# Side-chain replacements in a nanobody designed against a Brevibacillus transcriptional regulator

The target is a helix-turn-helix transcriptional regulator from Brevibacillus.

Target sequence: MTVKAKEYPTWELGGIIKKAEVIMYILSVIKADLPVTGMELVRHAKELNWSVSVTHVYKLLKSLEKHDPKKERFPILSSKWLDDGCRERLYYLLPLTGENFANHAISTMLERIDRVHQLIRSIERELSIDSSISPTPIPDSQELLSVRDLYRVCLLSHAQNGISIRDQIKIGAFGLHINKDHYRLQAEWLATNNYFASSTDSITSEGEGYLLDLKSQLIAQLPYAKLRIKDLKEYPTIYQRKRMVKSHP

Starting nanobody (VHH), numbered sequentially along the chain: EVQLLESGGGEVQPGGSLRLSCAASGFTFSDYLMSWYRQAPGKQREWVSYIDKAGRIRYAESVKGRFTISRDNAKNTLYLQMSSLRAEDTAVYYCAKIDFVEEGGIYRLLAGVWGQGTLVTVKP

Predicted complex (target, then binder):
């Protein structure tokens, strides 16, 4: 049995794209087919290979529907129940606030996609020059390019070079800004598992093996990460083609 | 140094009219959604109207048909033409610049900068 220190949430793709942002993007792309149910948004997200819970989608939609005058927030959405007492609500973007939101959501997603491209290039530059690291097949449910794994690779690699945790935080990780508290939690986890010696900020021999394995996992994830962001970027075009096929059988 | 300066308030009889102005500086006025709010004595501030950068408009139900929002992008000025004024319209009227703000990965549309306000009093 392994005794684990406090684990820290993993964020895919370097934490650059949040699941809520994907749902907001989908709403914005499919605005011509609104109103829709929350289940339709889940299905669209699944087509883009984003796993989202129905509960979280519903909470997001409810949050975007609320007007909060104390926080000076405008509603983005409205909804209506289907007749006949089903538990299905149909959501639609409000004419002005919703349209401004949709334009913002699309522009923001394009910026996020560019940042993920930059992350992928940084990983390739820093890891893939070592041809001795063999790609490993990944499970279908594997998280891609998680902040946790990126921090651990960064931490152990710098420790191999004698760089203190304090100085590592100043450098960053694959072009990402380091959250100090979360990075130190990774140092604690690595020390608990005997991969890192926190008294000397140094890697152990067990840490050397772990680092090699983790690098191999990240490299194996790169094609899948590239495909996911390619699908996300192409989604408006793919969506429009599907709409045109339906119109001209 | 975003600044919003309201003017045009004053006293008016019921059924009268006033035109409020908001002079904007320190930002590219034409790029932003602009709004009017008001706060009656002892009440919470309430939204009145907004106008987006394309000139599209929305009103609160309580003022629809009586108030007209407009903007002049060449003069960096927001307007509120008020007519058929009632005692319940008595309030300090505020101009606001509306921003997108990211909170926990969610984009919110909210009032980011406020003017000092201009008082409108409709006599009983």
């Amino acid at each position: 049995m392994t005794v684990k220190a406090k684990e820290y949430p993993t964020w895919e793709l370097g934490g650059i794209i949040k699941k809520a942002e994907v749902i907001m993007y989908i709403l914005s792309v499919i605005k011509a087919d609104l109103p829709v149910t929350g289940m339709e948004l889940v299905r669209h997200a699944k087509e883009l290979n984003w796993s989202v819970s129905v509960t979280h989608v519903y909470k997001l939609l409810k949050s975007l529907e609320k007007h909060d005058p104390k926080k000076e927030r405008f509603p983005i959405l409205s909804s209506k129940w289907l007749d006949d007492g089903c538990r299905e609500r149909l959501y639609y973007l409000l004419p002005l606030t919703g349209e401004n939101f949709a334009n913002h959501a699309i522009s923001t997603m394009l910026e996020r996609i560019d940042r993920v491209h930059q992350l992928i290039r940084s990983i390739e530059r820093e890891l893939s020059i070592d041809s001795s690291i063999s790609p490993t097949p990944i499970p279908d449910s594997q998280e891609l390019l998680s902040v946790r794994d990126l921090y651990r690779v960064c931490l152990l690699s710098h420790a191999q070079n004698g760089i203190s945790i304090r100085d590592q935080i100043k450098i960053g990780a694959f072009g990402l800004h380091i959250n100090k508290d979360h990075y130190r939690l990774q140092a604690e986890w690595l020390a608990t598992n005997n991969y890192f010696a926190s008294s000397t900020d140094s890697i152990t021999s067990e840490g050397e093996g772990y680092l090699l394995d983790l690098k191999s996992q990240l490299i194996a994830q790169l094609p899948y990460a590239k495909l996911r962001i390619k699908d996300l970027k192409e989604y408006p075009t793919i969506y429009q083609r599907k709409r045109m096929v339906k119109s001209h059988p | 140094e975003v600044q919003l300066l309201e003017s045009g308030g004053g006293e008016v009889q019921p059924g009268g009219s006033l035109r409020l102005s908001c002079a904007a500086s320190g930002f590219t006025f034409s790029d932003y959604l602009m709004s009017w709010y008001r706060q009656a004595p002892g009440k919470q501030r309430e939204w009145v109207s907004y106008i987006d950068k394309a000139g599209r408009i929305r009103y609160a139900e309580s003022v629809k048909g009586r108030f007209t929002i407009s903007r002049d992008n060449a003069k960096n000025t927001l307007y509120l033409q008020m007519s058929s004024l009632r005692a319940e319209d008595t309030a300090v009227y505020y101009c606001a610049k509306i921003d997108f703000v990211e909170e926990g990965g969610i984009y919110r549309l909210l009032a980011g900068v406020w003017g000092q306000g201009t008082l409108v009093t409709v006599k009983p």

Every structure and binding outcome described here comes from computation, and none has been measured experimentally.

## F100R and L109D

With the starting nanobody as the template, the CDR3 replacements F100R and L109D are predicted to diminish binding. Both put a charge in place of a hydrophobic side chain, which would be costly if either were buried. Neither design can be placed reliably on the target, however, so no contact explains the result.

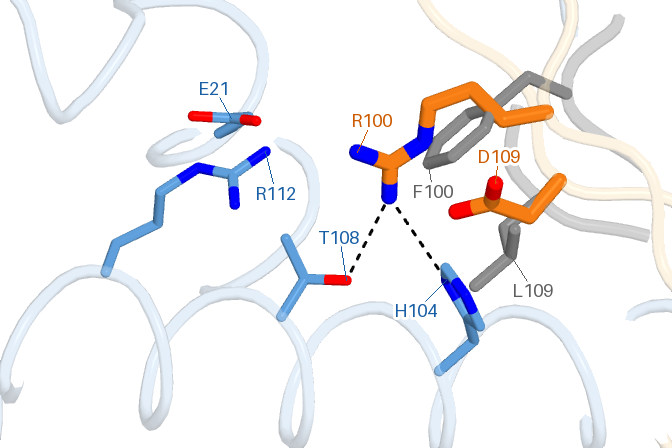
Binder replacements F100R and L109D near target E21, H104, T108 and R112, with the old binder laid onto the new pose, old side chains in gray, new ones in orange and target residues in blue. These views use one predicted model apiece and draw its polar contacts as dashes; only those that persist from model to model count as bonds in the text.

## D52N and F100Y

The variant combining D52N in CDR2 with F100Y in CDR3 is predicted to bind more weakly than the template. The changes are conservative, one removing a negative charge and the other adding a hydroxyl to a ring. With the binding geometry uncertain before and after, the cause remains open.

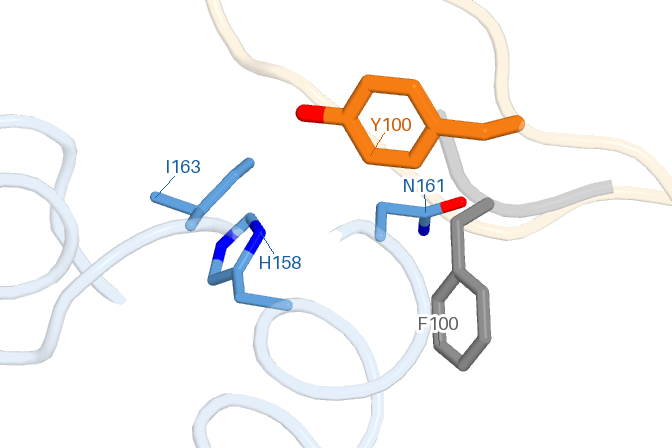
Binder F100Y with target H158, N161 and I163, the old binder superimposed on the new pose.

## G105I and Y107S

Together, G105I and Y107S in CDR3 are expected to reduce affinity. Isoleucine restricts a backbone that glycine leaves flexible, while serine gives up an aromatic ring. Either could matter, but the models offer no dependable contacts to distinguish them.

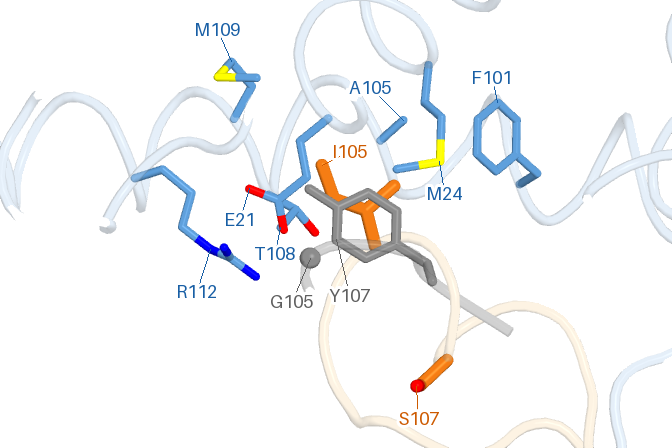
Binder G105I and Y107S among target residues including E21, M24, F101 and M109.

## Y107A

On its own, Y107A is predicted to be deleterious. The nanobody's placement is again unresolved, although this single replacement suggests that the tyrosine ring offers something a methyl group cannot.

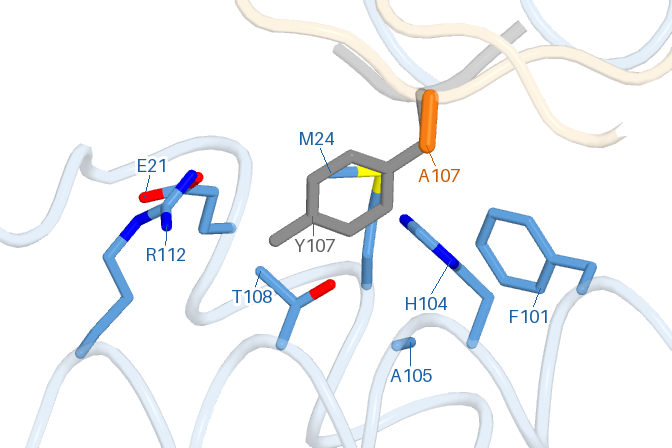
Binder Y107A with target residues including E21, M24, F101 and H104.

## D52T and G105R

When D52T in CDR2 accompanies G105R in CDR3, the modelled interface deteriorates. The pair shifts the binder's charge in the positive direction and adds bulk to the loop, but without a trustworthy pose neither effect can be tied to the target.

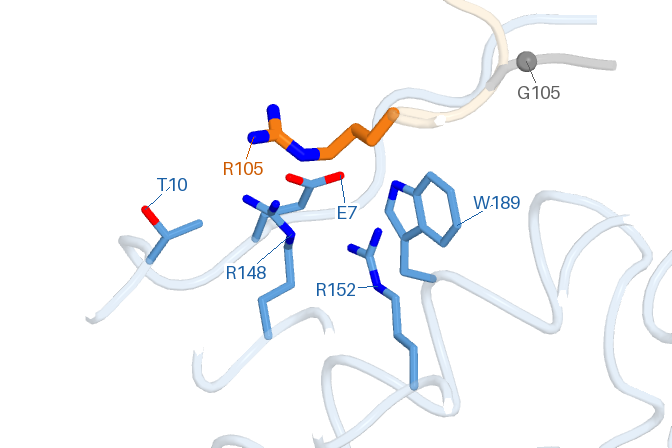
Binder G105R with target E7, T10, R148, R152 and W189, the old binder overlaid on the new pose.

## D52L and L109W

Introducing D52L in CDR2 and L109W in CDR3 is predicted to diminish binding. The added hydrophobic surface yields no well-defined binding mode, leaving the loss unexplained. The starting sequence remains the template.

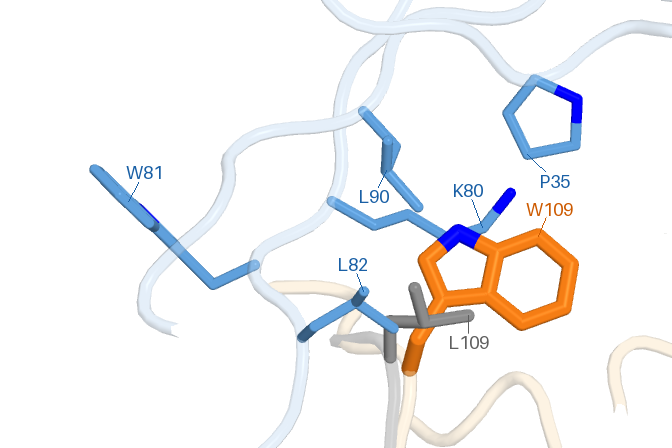
Binder L109W with target P35, K80, W81, L82 and L90, the old binder laid onto the new pose.

## Y107W

The single CDR3 replacement Y107W is predicted to boost binding greatly. Whereas the tyrosine design has no reliable placement, this variant adopts a defined one. Binder W107 hydrogen-bonds to target E21 and packs against target E21, M24, F101, A105, T108 and M109, bridging helical segments that lie far apart in sequence.

The indole ring plausibly suits this site because it combines a broad nonpolar face with an NH group able to donate a hydrogen bond. Tyrosine can also donate one, so tryptophan's size and shape probably make the difference. This variant becomes the template.

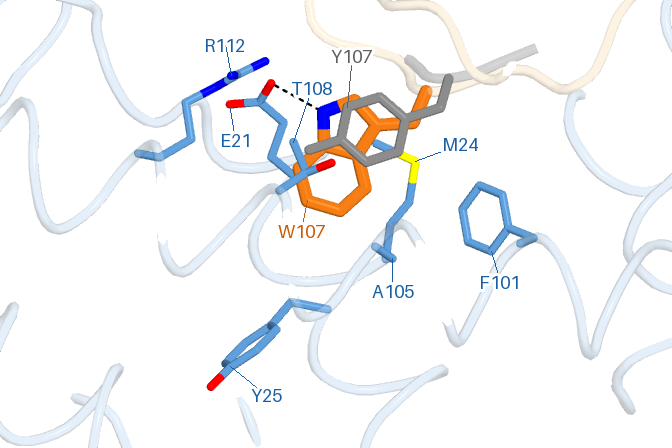
Binder Y107W among target E21, M24, Y25, F101, A105, T108 and R112.

## L109H

With L109H in CDR3, the modelled interface deteriorates sharply. In the template, binder L109 forms a backbone-to-backbone hydrogen bond with target F74 and nestles against target I76, T97, N100 and F101. The histidine variant loses its defined pose. A flat, polar imidazole is probably a poor substitute for leucine beside the target's isoleucine and phenylalanine, and L109 is retained.

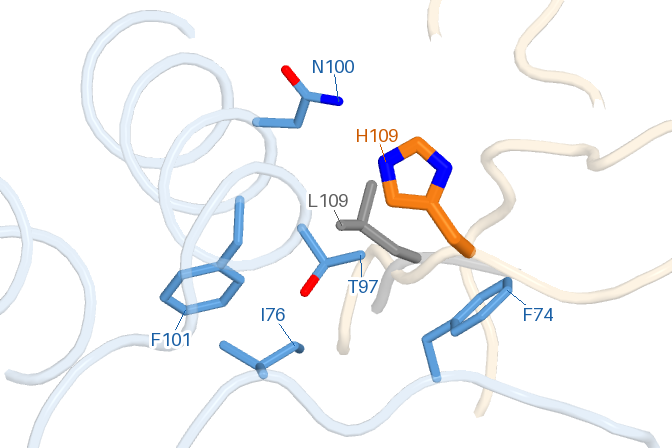
Binder L109H beside target F74, I76, T97, N100 and F101.

## I98W and R108V

The CDR3 pair I98W and R108V is expected to reduce affinity substantially. Binder I98 originally rests on target F74, while binder R108 hydrogen-bonds to the side chain and backbone of target S63 and lies against target R73 despite their like charges. The variant cannot be positioned with confidence. Tryptophan may crowd the target loop, and valine cannot make arginine's side-chain hydrogen bonds, but the two effects are not separated. Neither replacement is kept.

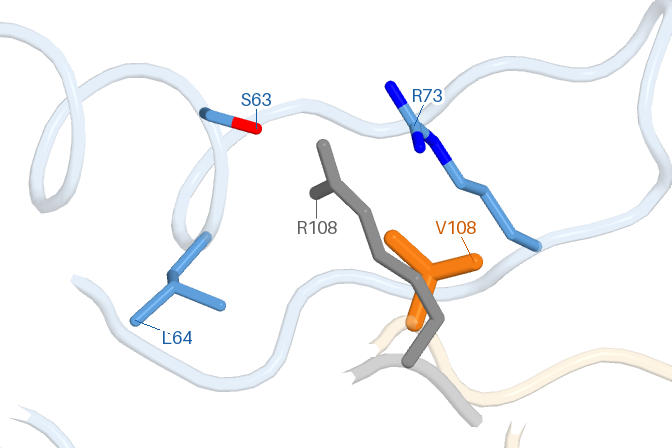
Binder R108V with target S63, L64 and R73.

## R56Y and W107H

A variant carrying R56Y in CDR2 and W107H in CDR3 is predicted to bind far more weakly. In the template, binder R56 packs against target L96 and forms a salt bridge with target E99, which neutral tyrosine cannot reproduce. Histidine can still donate a hydrogen bond, but would cover much less of the helical surface than binder W107 does. Either loss could explain why no clear pose emerges, and the template stands.

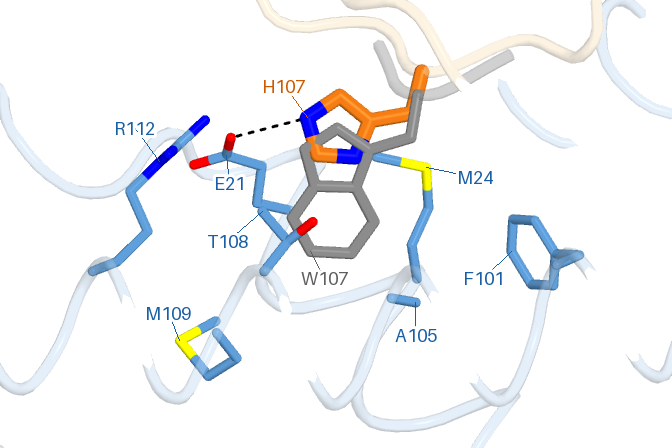
Binder W107H among target residues including E21, M24, F101 and M109.

## F100T and A111R

Combined, F100T and A111R in CDR3 are predicted to be strongly deleterious. Binder F100 lies along a target helix, touching its residues F101, H104, A105 and T108, and binder A111 shares a backbone hydrogen bond with target E72. The variant has no dependable placement. Threonine is probably too small to replace the ring, while arginine could in principle keep the backbone bond but may be hard to accommodate. Both are discarded.

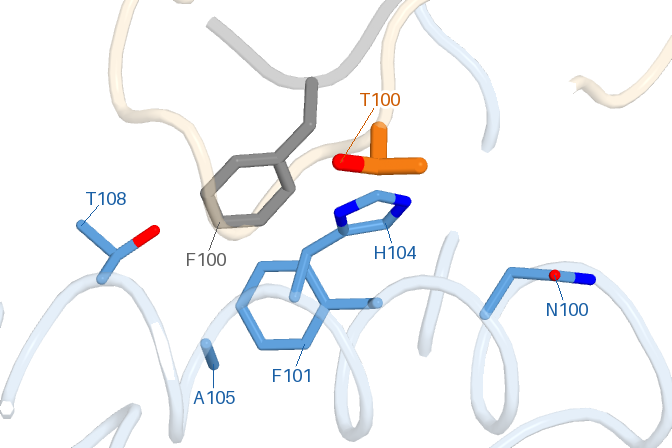
Binder F100T with target N100, F101, H104, A105 and T108, the variant laid onto the template's pose.

## I57T and E102T

With I57T in CDR2 and E102T in CDR3, the modelled interface improves. Binder position 57 only grazes target L96, whichever residue it holds. Binder E102 forms a salt bridge with target R112 but also sits near the negatively charged target E21. Its replacement, T102, hydrogen-bonds to the same arginine, and binder W107 gains contact with target Y25.

A neutral polar group may suit this mixed-charge patch because it engages the positive residue without repelling the negative one. The contacts thus point toward E102T, although it is not tested alone. Both replacements enter the template.

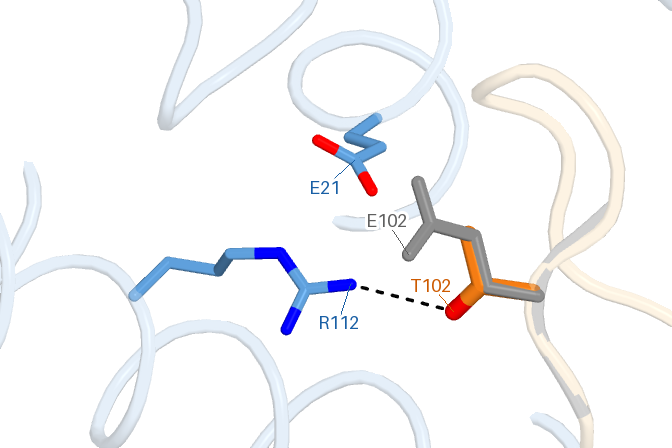
Binder E102T with target E21 and R112.

## Y50V and R58A

The CDR2 replacements Y50V and R58A are expected to enhance affinity. Binder Y50 packs against target F74, L96 and T97, and valine keeps the contacts with F74 and L96. Binder R58 also leans on target L96, which alanine scarcely reaches.

Since contacts are lost, they do not readily explain the gain. Smaller side chains may let the nanobody settle more comfortably around target L96, but neither replacement can be credited separately. Both are carried forward.

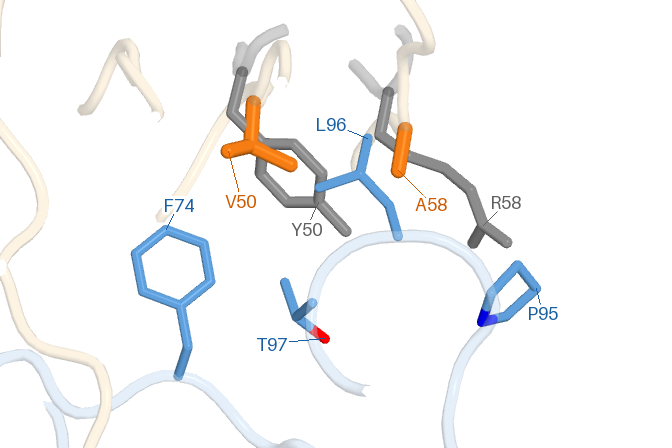
Binder Y50V and R58A beside target F74, P95, L96 and T97.

## S35L and W107R

Pairing S35L in CDR1 with W107R in CDR3 is predicted to diminish binding severely. Binder S35 only brushes target F74, whereas binder W107 hydrogen-bonds to target E21 and packs broadly across the helices. The variant's placement becomes uncertain. Although arginine might pair with the glutamate, it probably suits target M24, F101 and M109 much less well than indole does. The larger leucine may add crowding, and the template is unchanged.

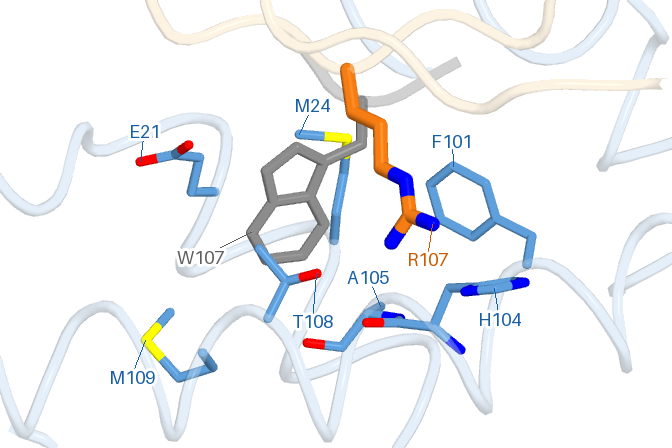
Binder W107R with target residues including E21, M24, F101 and M109, the variant superimposed on the template's pose.

## L33V and L109Y

The variant with L33V in CDR1 and L109Y in CDR3 is predicted to bind much more weakly. Binder L33 packs against target L96 and N100, but the shorter valine makes only glancing contact with the latter. Binder Y109 preserves the backbone bond to target F74 and the contacts with target I76 and N100, yet trades target T97 and F101 for H104.

The surviving backbone bond is evidently not enough, and poorer side-chain fit at either position could account for the decline. Both leucines stay.

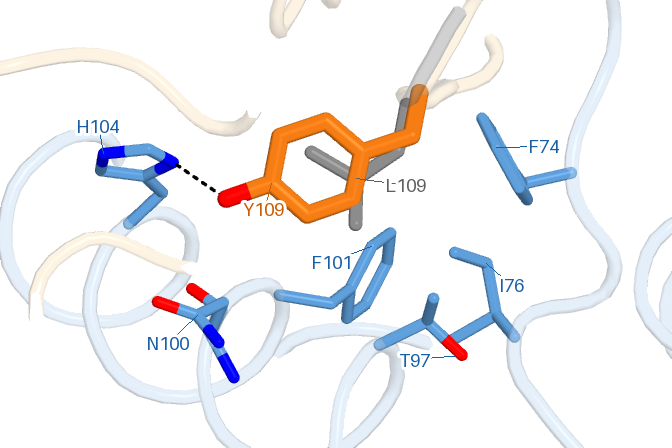
Binder L109Y among target F74, I76, T97, N100, F101 and H104.

## F100W and R108V

In combination, F100W and R108V in CDR3 are predicted to be deleterious. Binder W100 keeps the phenylalanine's contacts with target F101 and H104, loses target T108 and reaches target I76 and N100. Binder V108 still touches target R73 and removes the like-charge pairing, but forfeits the hydrogen bond to the backbone of target S63.

The changes spread across the interface. Binder D52 gains packing and a hydrogen bond with target N100, and binder R56 gains packing with target E99. Meanwhile, binder T102 loses its bond to target R112, and binder W107 and L109 lose contact with target M109 and N100, respectively. The larger ring may displace its neighbours, although its effect is not isolated. Neither replacement is adopted.

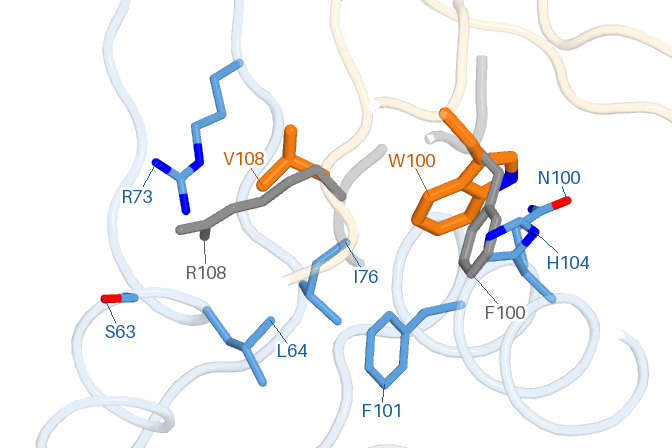
Binder F100W and R108V with target S63, L64, R73, I76, N100, F101 and H104.

## The design carrying Y50V, I57T, R58A, E102T and Y107W

The best design of the series is the template obtained after Y50V and R58A. It is predicted to bind far more tightly than the starting nanobody, though its modelled interface is only moderately confident.

Final sequence: EVQLLESGGGEVQPGGSLRLSCAASGFTFSDYLMSWYRQAPGKQREWVSVIDKAGRTAYAESVKGRFTISRDNAKNTLYLQMSSLRAEDTAVYYCAKIDFVTEGGIWRLLAGVWGQGTLVTVKP

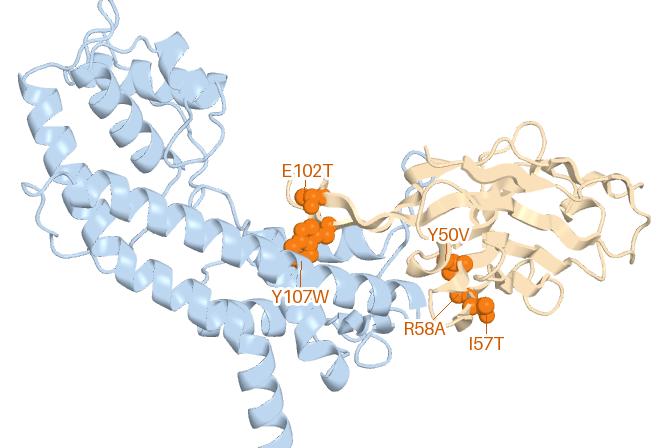
The whole final complex, with the target in pale blue, the binder in pale orange and side chains that differ from the start as orange spheres.

The predictions favor a binder whose CDR3 lays hydrophobic side chains around target F101. The clearest preferences, each supported by a single replacement, are tryptophan at binder position 107, spanning the helices and bonding to target E21, and leucine at 109, beside target I76. Paired replacements also support phenylalanine at binder position 100. The backbones of binder L109 and A111 fasten CDR3 to the target loop at F74 and E72.

Around this core, the evidence comes from paired replacements and is less certain. The models favor a neutral hydrogen-bonding residue at binder position 102, arginine at 108 to reach target S63, and arginine at 56 to pair with target E99. They also favor binder L33 against target L96, binder I98 against target F74, and compact side chains at binder positions 50 and 58.

The predictions argue against smaller or charged residues at binder position 107, polar rings at 109, and either shrinking or enlarging the side chain at 100. They also suggest avoiding a negative charge near target E21 and extra bulk near target F74.